# Nanobody design against a Helicobacter M67 family metallopeptidase

Target, the M67 family metallopeptidase: MCLKLSTQHYQALLEHATKDSKLECCGYLLGYSQQNQNILNSIYPMRNAHSFPQTHFAFVPQEQLQVFHHCKSQNLQIIGIYHSHPSSPPIPSKEDLRFAYFEELSFLIISLQYGINLASYRISHNHTREERIEILGNSLR

Starting nanobody, numbered sequentially along the chain: QVQLVESGGGLVQVGGSLRLSCVVSGSISGIGLLGWYRQAPGKRREMVADILSSGREIYAGSVKGRFTISRDNAKKTSYLQMNNVKPEDTGVYYCRLLLGEPYWGQGTQVTVSS

Folding the sequences together gives this model.
């Protein structure tokens, strides 16, 4: 199992995560699932609506509905969620486990602790599994 | 298949300047996060500076205003211009490419002497 994204997607994720590096950024990964692979088509940056955005993230339900509508209109799937950890490692927190019932989704974490590092996970109520991130050099052209 | 080769390390006097270079070889062209990390004896490897392919620069607080990172995507090269160096800048400097996973050079020694 793997998360596949382009170099342009990769750069966009890094730009979002570092724009305000003291706060968690967040958003959706949109694309297609195929043969236990999540293939990114586009990112959908989201506002972090959490009252403690330094260490947490949350979405506004009305803004989540906009993403679902966008996916339907563009024939895309939500294939994952991304967020950043300004001061912790790229490992799911206990609160990140709230996504455990979305086992098919990629959960991408961008850590800014001691430099920039990334990891992606599939989360179930029984366990968290790290998945490989594959970057495709020219898939957007 | 990806290799990173640092150069430009050496002995430099306190207050002096030094320029490090890192050449990335392989089929990865101009993409990924390039950076410089350093390790002093008995300490963990720490970030000095990172630069996105867009040219956006990120610095550790201890070097901000003294060091400048840059990149030349056509040459697959990153540079670290070290100005006004201090004794605490002594260490092994590693080039890093982050492209999904981290790739590291073998390091170049920088020694700041009084």
């Amino acid at each position: 199992m793997c998360l596949k994204l382009s170099t342009q997607h990769y750069q966009a994720l890094l730009e979002h995560a570092t724009k305000d590096s003291k706060l968690e950024c967040c958003g959706y990964l949109l694309g297609y699932s195929q043969q236990n692979q999540n293939i990114l088509n586009s990112i959908y940056p989201m506002r972090n609506a959490h009252s403690f955005p330094q260490t947490h993230f949350a979405f506004v339900p009305q803004e989540q509905l906009q993403v679902f509508h966008h996916c339907k209109s563009q024939n895309l799937q939500i294939i994952g969620i991304y967020h950043s950890h300004p001061s912790s490692p790229p490992i799911p927190s206990k609160e990140d486990l709230r996504f455990a019932y979305f086992e098919e989704l990629s959960f991408l974490i961008i850590s800014l602790q001691y430099g920039i590092n990334l990891a992606s996970y599939r989360i179930s109520h029984n366990h968290t599994r790290e998945e490989r991130i594959e970057i495709l050099g020219n898939s957007l052209r | 298949q990806v290799q990173l080769v640092e150069s430009g390390g050496g002995l430099v006097q306190v207050g002096g300047s030094l320029r490090l270079s890192c050449v990335v070889s392989g089929s990865i062209s101009g993409i990924g996060l390039l950076g410089w990390y350093r390790q002093a004896p008995g300490k963990r490897r720490e970030m000095v500076a990172d630069i996105l392919s867009s040219g956006r620069e990120i610095y550790a607080g201890s070097v901000k205003g003294r060091f400048t990172i840059s990149r030349d995507n056509a040459k697959k090269t990153s540079y670290l211009q070290m100005n006004n160096v201090k004794p605490e800048d002594t260490g092994v400097y590693y080039c890093r490419l982050l492209l999904g996973e981290p790739y590291w050079g073998q390091g170049t020694q920088v020694t700041v002497s009084s």

All structures and binding outcomes here are computed, not measured.

1. The first candidate is L33V in the binder's CDR1, where the leucine rests against I116 in a target loop. Following L33V, predicted binding is enhanced. Valine keeps that contact, and binder D50 gains a hydrogen bond to the I116 backbone. Binder I58 also reaches I116, while R56 loses its bond to the backbone of target T18. The shorter side chain may let the loop settle closer. L33V is carried forward.

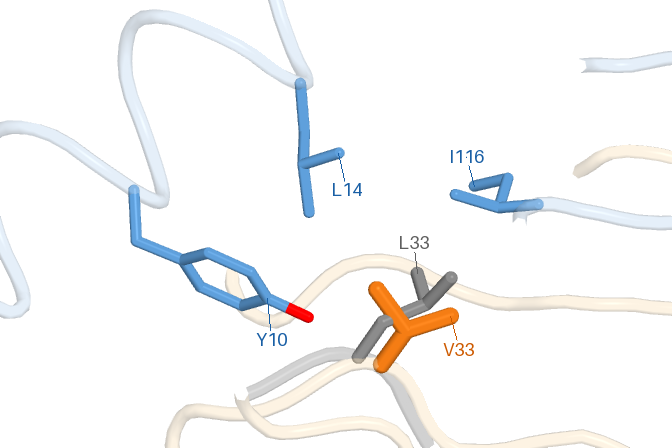
L33V with target Y10, L14 and I116, showing the old side chain in gray, the new one in orange and target residues in blue. Throughout, dashed lines are the polar contacts of just the one model drawn; the text follows the consensus of the predictions, so the two can differ.

2. R56K changes a CDR2 arginine that forms a salt bridge with target E15 and both touches and hydrogen bonds to T18, on a helix. With R56K, the binder is expected to bind about as tightly. Lysine loses the salt bridge but holds T18 and adds a bond to its backbone, which may compensate. R56 stays.

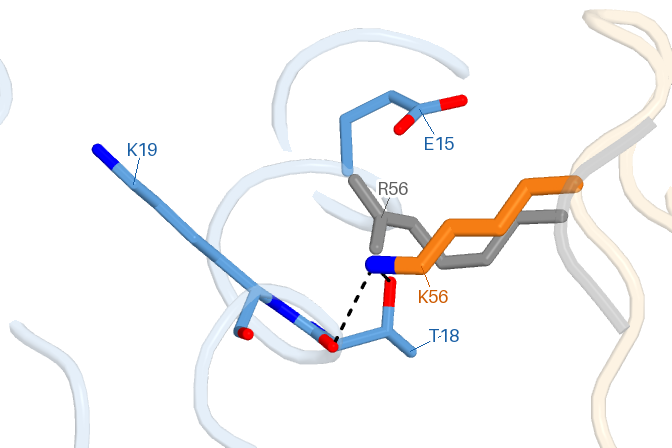
R56K with target E15, T18 and K19.

3. L52G removes the CDR2 side chain that lies against helical target residues L14 and E15. Introduce L52G and the prediction is a steep decline in binding. No reliable bound arrangement emerges. Glycine probably leaves a hydrophobic gap against the helix and makes the loop more flexible.

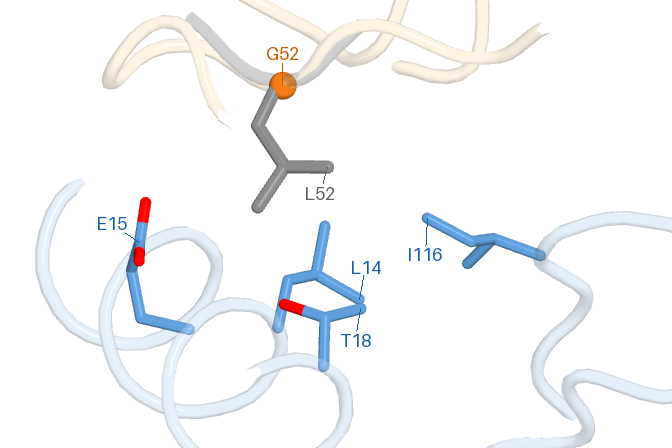
L52G overlaid on the earlier design's pose, with target L14, E15, T18 and I116.

4. Next is S29H, at a CDR1 serine with no stable target contact. Predicted call: it reduces binding. Histidine only grazes target N138, and binder L99 picks up target L140. These contacts do not explain the loss.

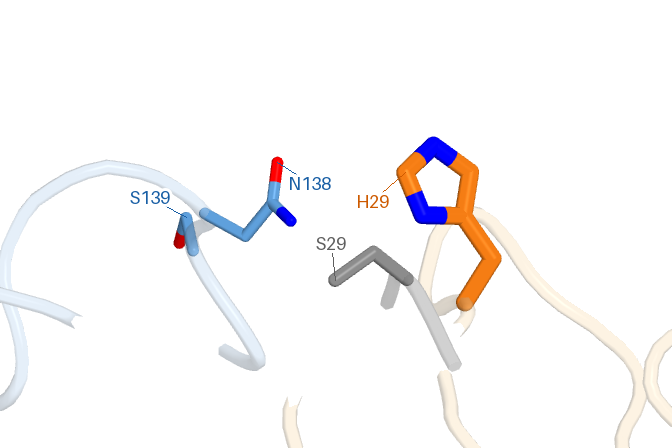
S29H with target N138 and S139.

5. L52Y+S54H replaces two CDR2 residues, the leucine on target L14 and E15 and a serine that hydrogen bonds to E15. Engineered into the running best, the pair is predicted to loosen binding greatly. The model cannot place the binder with confidence. Two rings may crowd the helix, though this candidate cannot separate their effects.

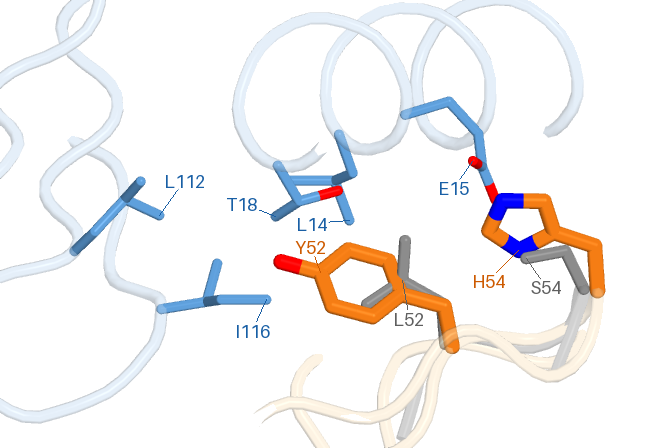
L52Y+S54H overlaid on the earlier design's pose, with target L14, E15, T18, L112 and I116.

6. I58L alters a CDR2 isoleucine that touches target T18 and I116. Following I58L, computed binding is enhanced. Leucine keeps only the I116 contact, so added contacts do not account for the gain. Moving the branch away from the backbone may simply give an easier fit. I58L joins the running best.

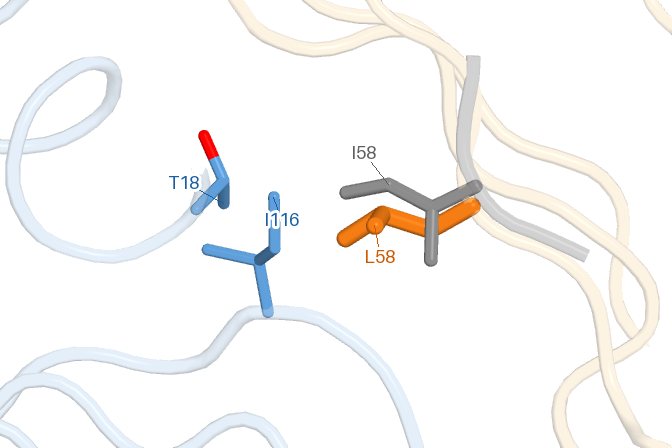
I58L with target T18 and I116.

7. I31Y+G100S combines a CDR1 replacement, where isoleucine touches target T7, with one in CDR3, where glycine merely brushes target Y10 and I135. With both, the binder is expected to bind more tightly. Y31 spans T7, Y10 and Q11 on the helix and I135 on a strand. S100 nestles against I133 and I135 and hydrogen bonds to the I133 backbone. Binder L99 trades its packing on Y10 and I135 for a backbone hydrogen bond to Y10, and L58 leaves I116. Broader coverage of helix and strand may explain the gain, but neither replacement can be credited alone. Both are kept.

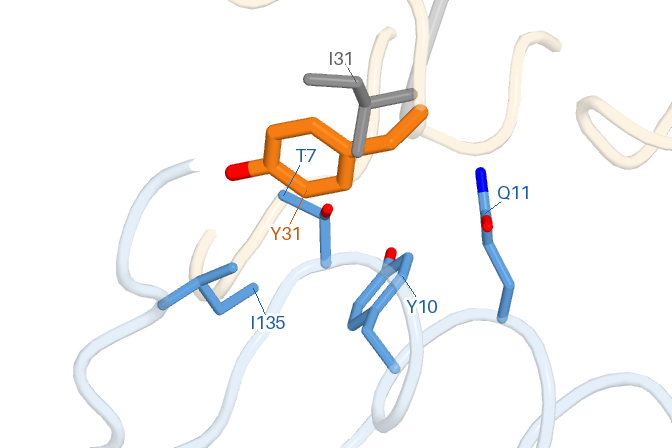
I31Y with target T7, Y10, Q11 and I135.

8. Y31E+D50W replaces that tyrosine on target T7, Y10, Q11 and I135, along with the CDR2 aspartate that touches I116 and bonds to its backbone. Introduce the pair and predicted binding falls sharply. No dependable complex is found. A negative charge on a partly hydrophobic patch could be responsible, as could a bulky ring against the target loop.

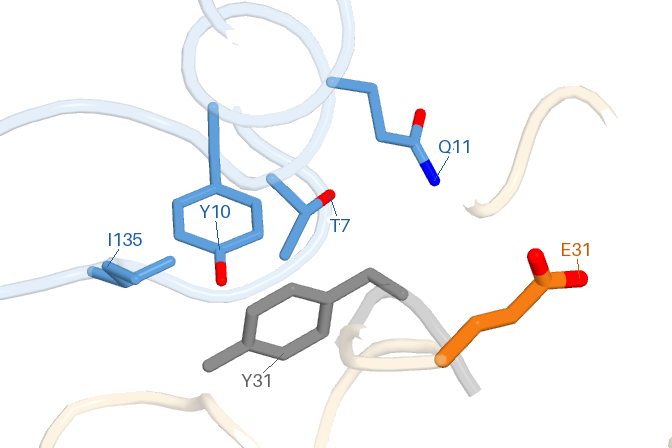
Y31E overlaid on the earlier design's pose, with target T7, Y10, Q11 and I135.

9. D50W now comes alone, replacing the aspartate bonded to the backbone of target I116. Predicted call: it greatly reduces binding. Again the binder has no convincing placement. Tryptophan cannot accept the hydrogen bond as aspartate does and is probably too large. This replacement is enough to explain the previous result, leaving the effect of Y31E unknown.

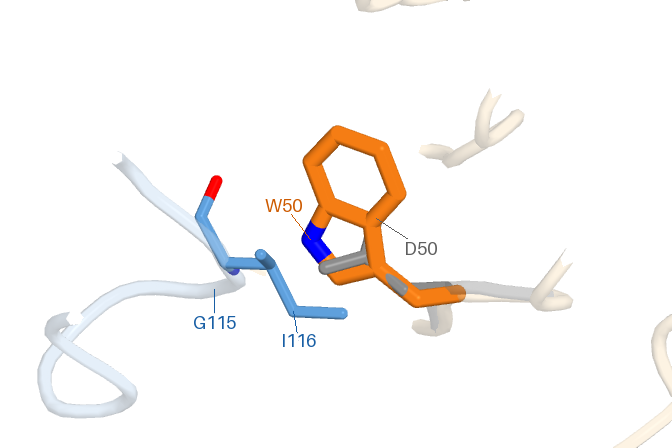
D50W overlaid on the earlier design's pose, with target G115 and I116.

10. Y31R puts a positive charge in place of the ring covering target T7, Y10, Q11 and I135. Engineered into the running best, it loosens modelled binding. Arginine retains only T7. Binder V33 gains contact with Y10, but L99 and S100 lose their hydrogen bonds to Y10 and I133. A long, charged side chain seems poorly suited to this patch and may unsettle CDR3.

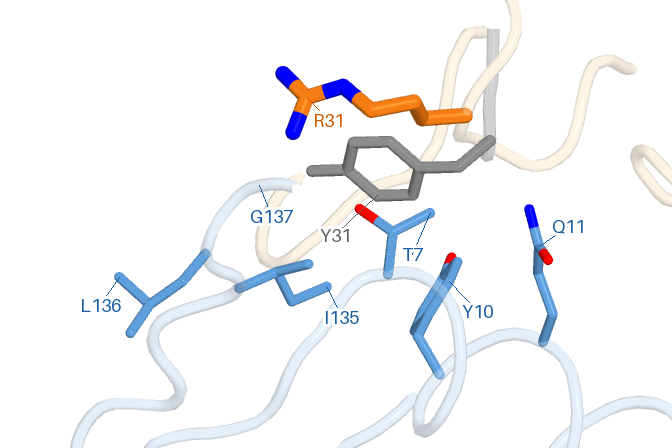
Y31R with target T7, Y10, Q11, I135, L136 and G137.

11. Y31V+E57S exchanges the same tyrosine and a CDR2 glutamate that has no lasting target contact. Following Y31V+E57S, predicted binding is essentially unaltered. Valine touches target T7 and Q11, S57 stays uninvolved, and binder L58 regains I116. A small hydrophobic residue may suffice at 31, unless E57S is masking a loss. The running best stands.

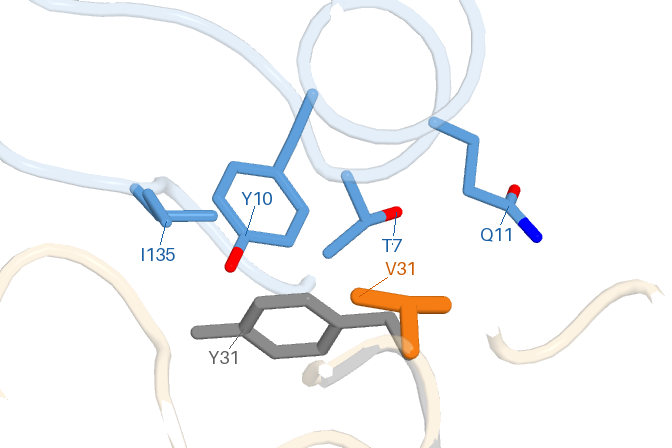
Y31V with target T7, Y10, Q11 and I135.

12. Y31D+R56E puts acids in place of the tyrosine bridging helix and strand and the arginine that holds target E15 and T18. With this pair, the binder is expected to bind far less tightly. The model settles on no trustworthy complex. E56 would likely repel E15, and D31 would bring charge close to Y10 and I135, but their shares cannot be separated.

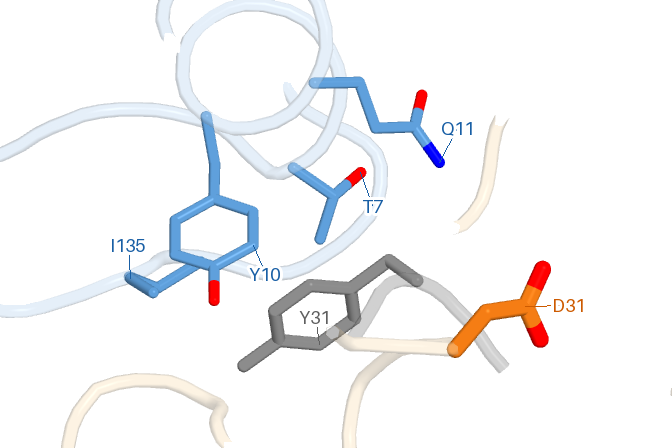
Y31D overlaid on the earlier design's pose, with target T7, Y10, Q11 and I135.

13. R96H+S100L changes two CDR3 residues. The arginine hydrogen bonds to target N117 and the I116 backbone, and the serine sits on I133 and I135, bonded to the I133 backbone. Introduce both and the model gives a large decline in binding. The binder's position becomes uncertain. Histidine may be too short to replace arginine's bonds, and leucine may crowd the strand. Either could be the cause.

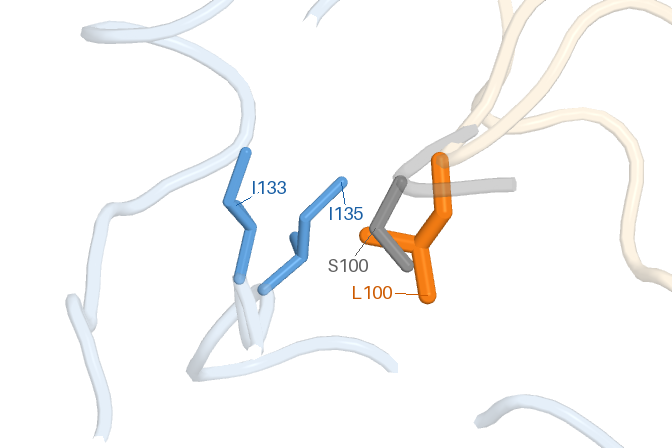
S100L with target I133 and I135.

14. L52F swaps the leucine on target L14 and E15 for an aromatic ring. Predicted call: it severely reduces binding. No credible docking remains. Since glycine also fares badly, the site appears to need leucine's size and shape, beyond hydrophobicity alone. L52Y could likewise have been enough to cause the loss in candidate 5.

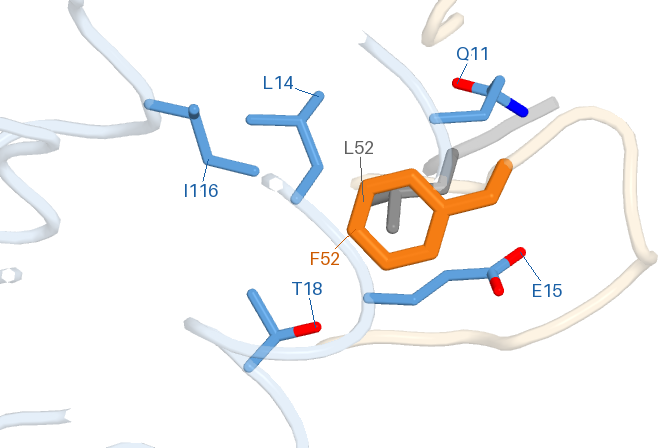
L52F with target Q11, L14, E15, T18 and I116.

15. S53A removes the CDR2 hydroxyl that hydrogen bonds to target Q11. Engineered into the running best, it roughly preserves predicted binding. Alanine only skims Q11, and binder S100 loses its bond to the I133 backbone. Neither bond seems essential, perhaps because water can satisfy these groups instead. S53 is retained.

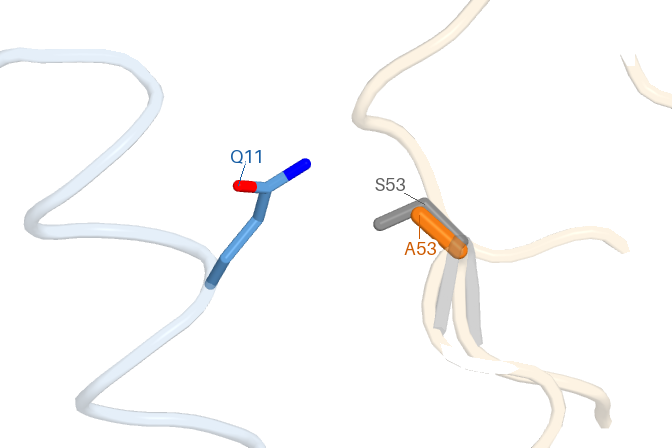
S53A with target Q11.

16. L98W enlarges a CDR3 leucine that leans on target I116 and bonds through its own backbone to Y10. Following L98W, computed binding is greatly reduced. Tryptophan keeps the backbone bond, contacts Y10, N117 and L118, and hydrogen bonds to N117. Binder L58 and L99 gain I116 and I135 respectively, but W98 leaves I116, and Y31 loses Y10, Q11 and I135. The ring seems to make its new contacts by disturbing the surrounding fit.

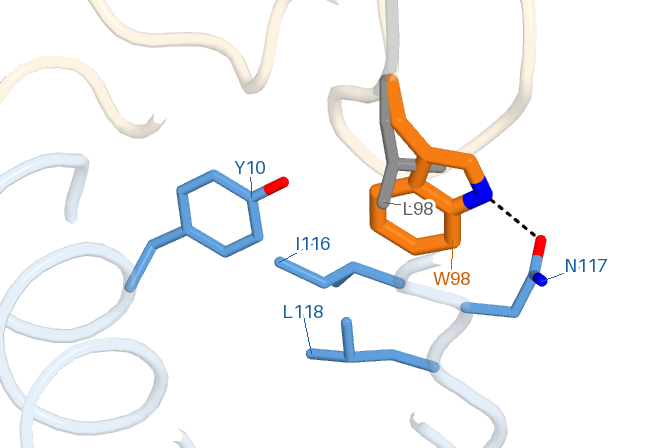
L98W with target Y10, I116, N117 and L118.

17. G32Y adds a ring at a CDR1 glycine that lightly touches target Y10. With G32Y, the binder is expected to bind less tightly. Tyrosine finds no stable partner. Binder S27 and I28 engage R141 and L140, respectively, at the end of the target chain, while Y31 loses T7 and I135 and L52 loses E15. Glycine may allow a CDR1 shape that tyrosine cannot adopt.

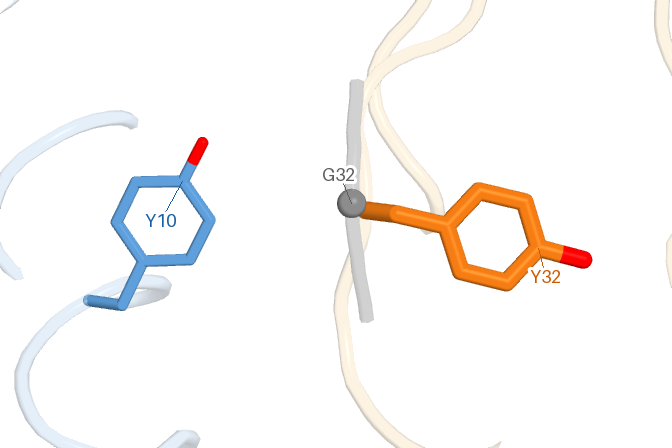
G32Y with target Y10.

18. S100D replaces the CDR3 serine that lies on target I133 and I135 and bonds to the I133 backbone. Introduce S100D and what the model predicts is a major decline in binding. No well-defined complex results. Candidate 15 loses that bond at little cost, so the likelier problem is a carboxylate against two isoleucines and a backbone carbonyl.

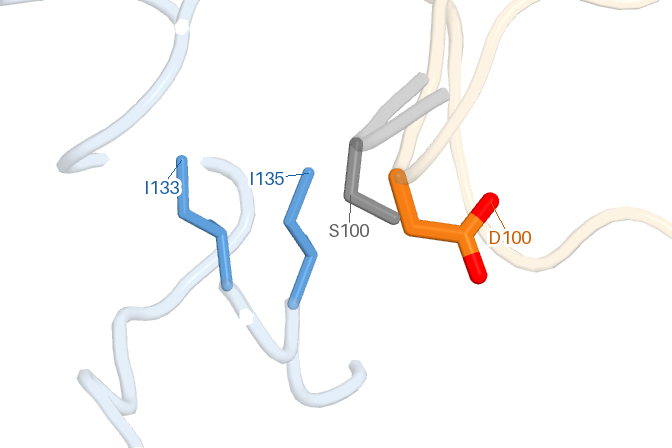
S100D overlaid on the earlier design's pose, with target I133 and I135.

The best design overall is candidate 7, which carries I31Y+L33V+I58L+G100S. It has a confidently modelled interface and is predicted to bind far better than the starting nanobody.

Final sequence: QVQLVESGGGLVQVGGSLRLSCVVSGSISGYGVLGWYRQAPGKRREMVADILSSGRELYAGSVKGRFTISRDNAKKTSYLQMNNVKPEDTGVYYCRLLLSEPYWGQGTQVTVSS

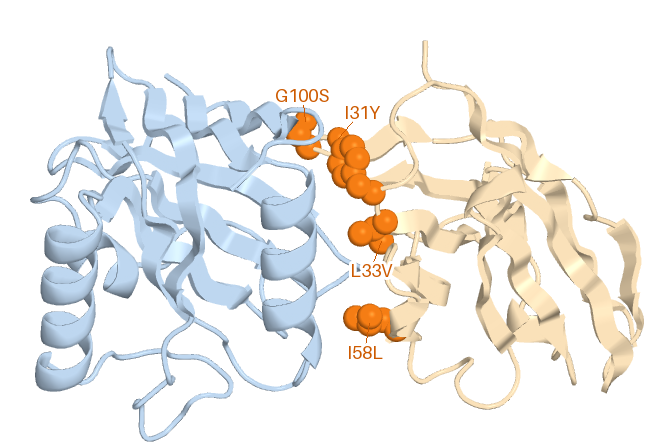
The whole final complex, with the target in pale blue, the binder in pale orange and side chains that differ from the start as orange spheres.

Against this target, the predictions favor closely fitted side chains across three areas. Along the helix, binder position 52 wants leucine on target L14 and E15, with S54 bonding to E15. Arginine or lysine suits 56, and leucine suits 58 beside target T18. Position 53 accepts serine or alanine.

At the target's Y114 to I116 loop, the predictions favor valine at binder 33, aspartate at 50 and leucine at 98, all against I116. Binder R96 bonds to I116 and N117, though it is never varied alone, and framework residues Y37 and M47 cover G115.

Where the helix meets target I133 and I135, uncharged residues are favored: tyrosine or possibly valine at binder 31, and a small residue such as serine at 100. The backbone of binder L98 and L99 holds target Y10.

The predictions argue against aromatic rings at binder 32, 50, 52 and 98, glycine at 52, histidine at 29, arginine at 31 and aspartate at 100. Acids at 31 and 56 are also suspect, although they appear only in paired replacements.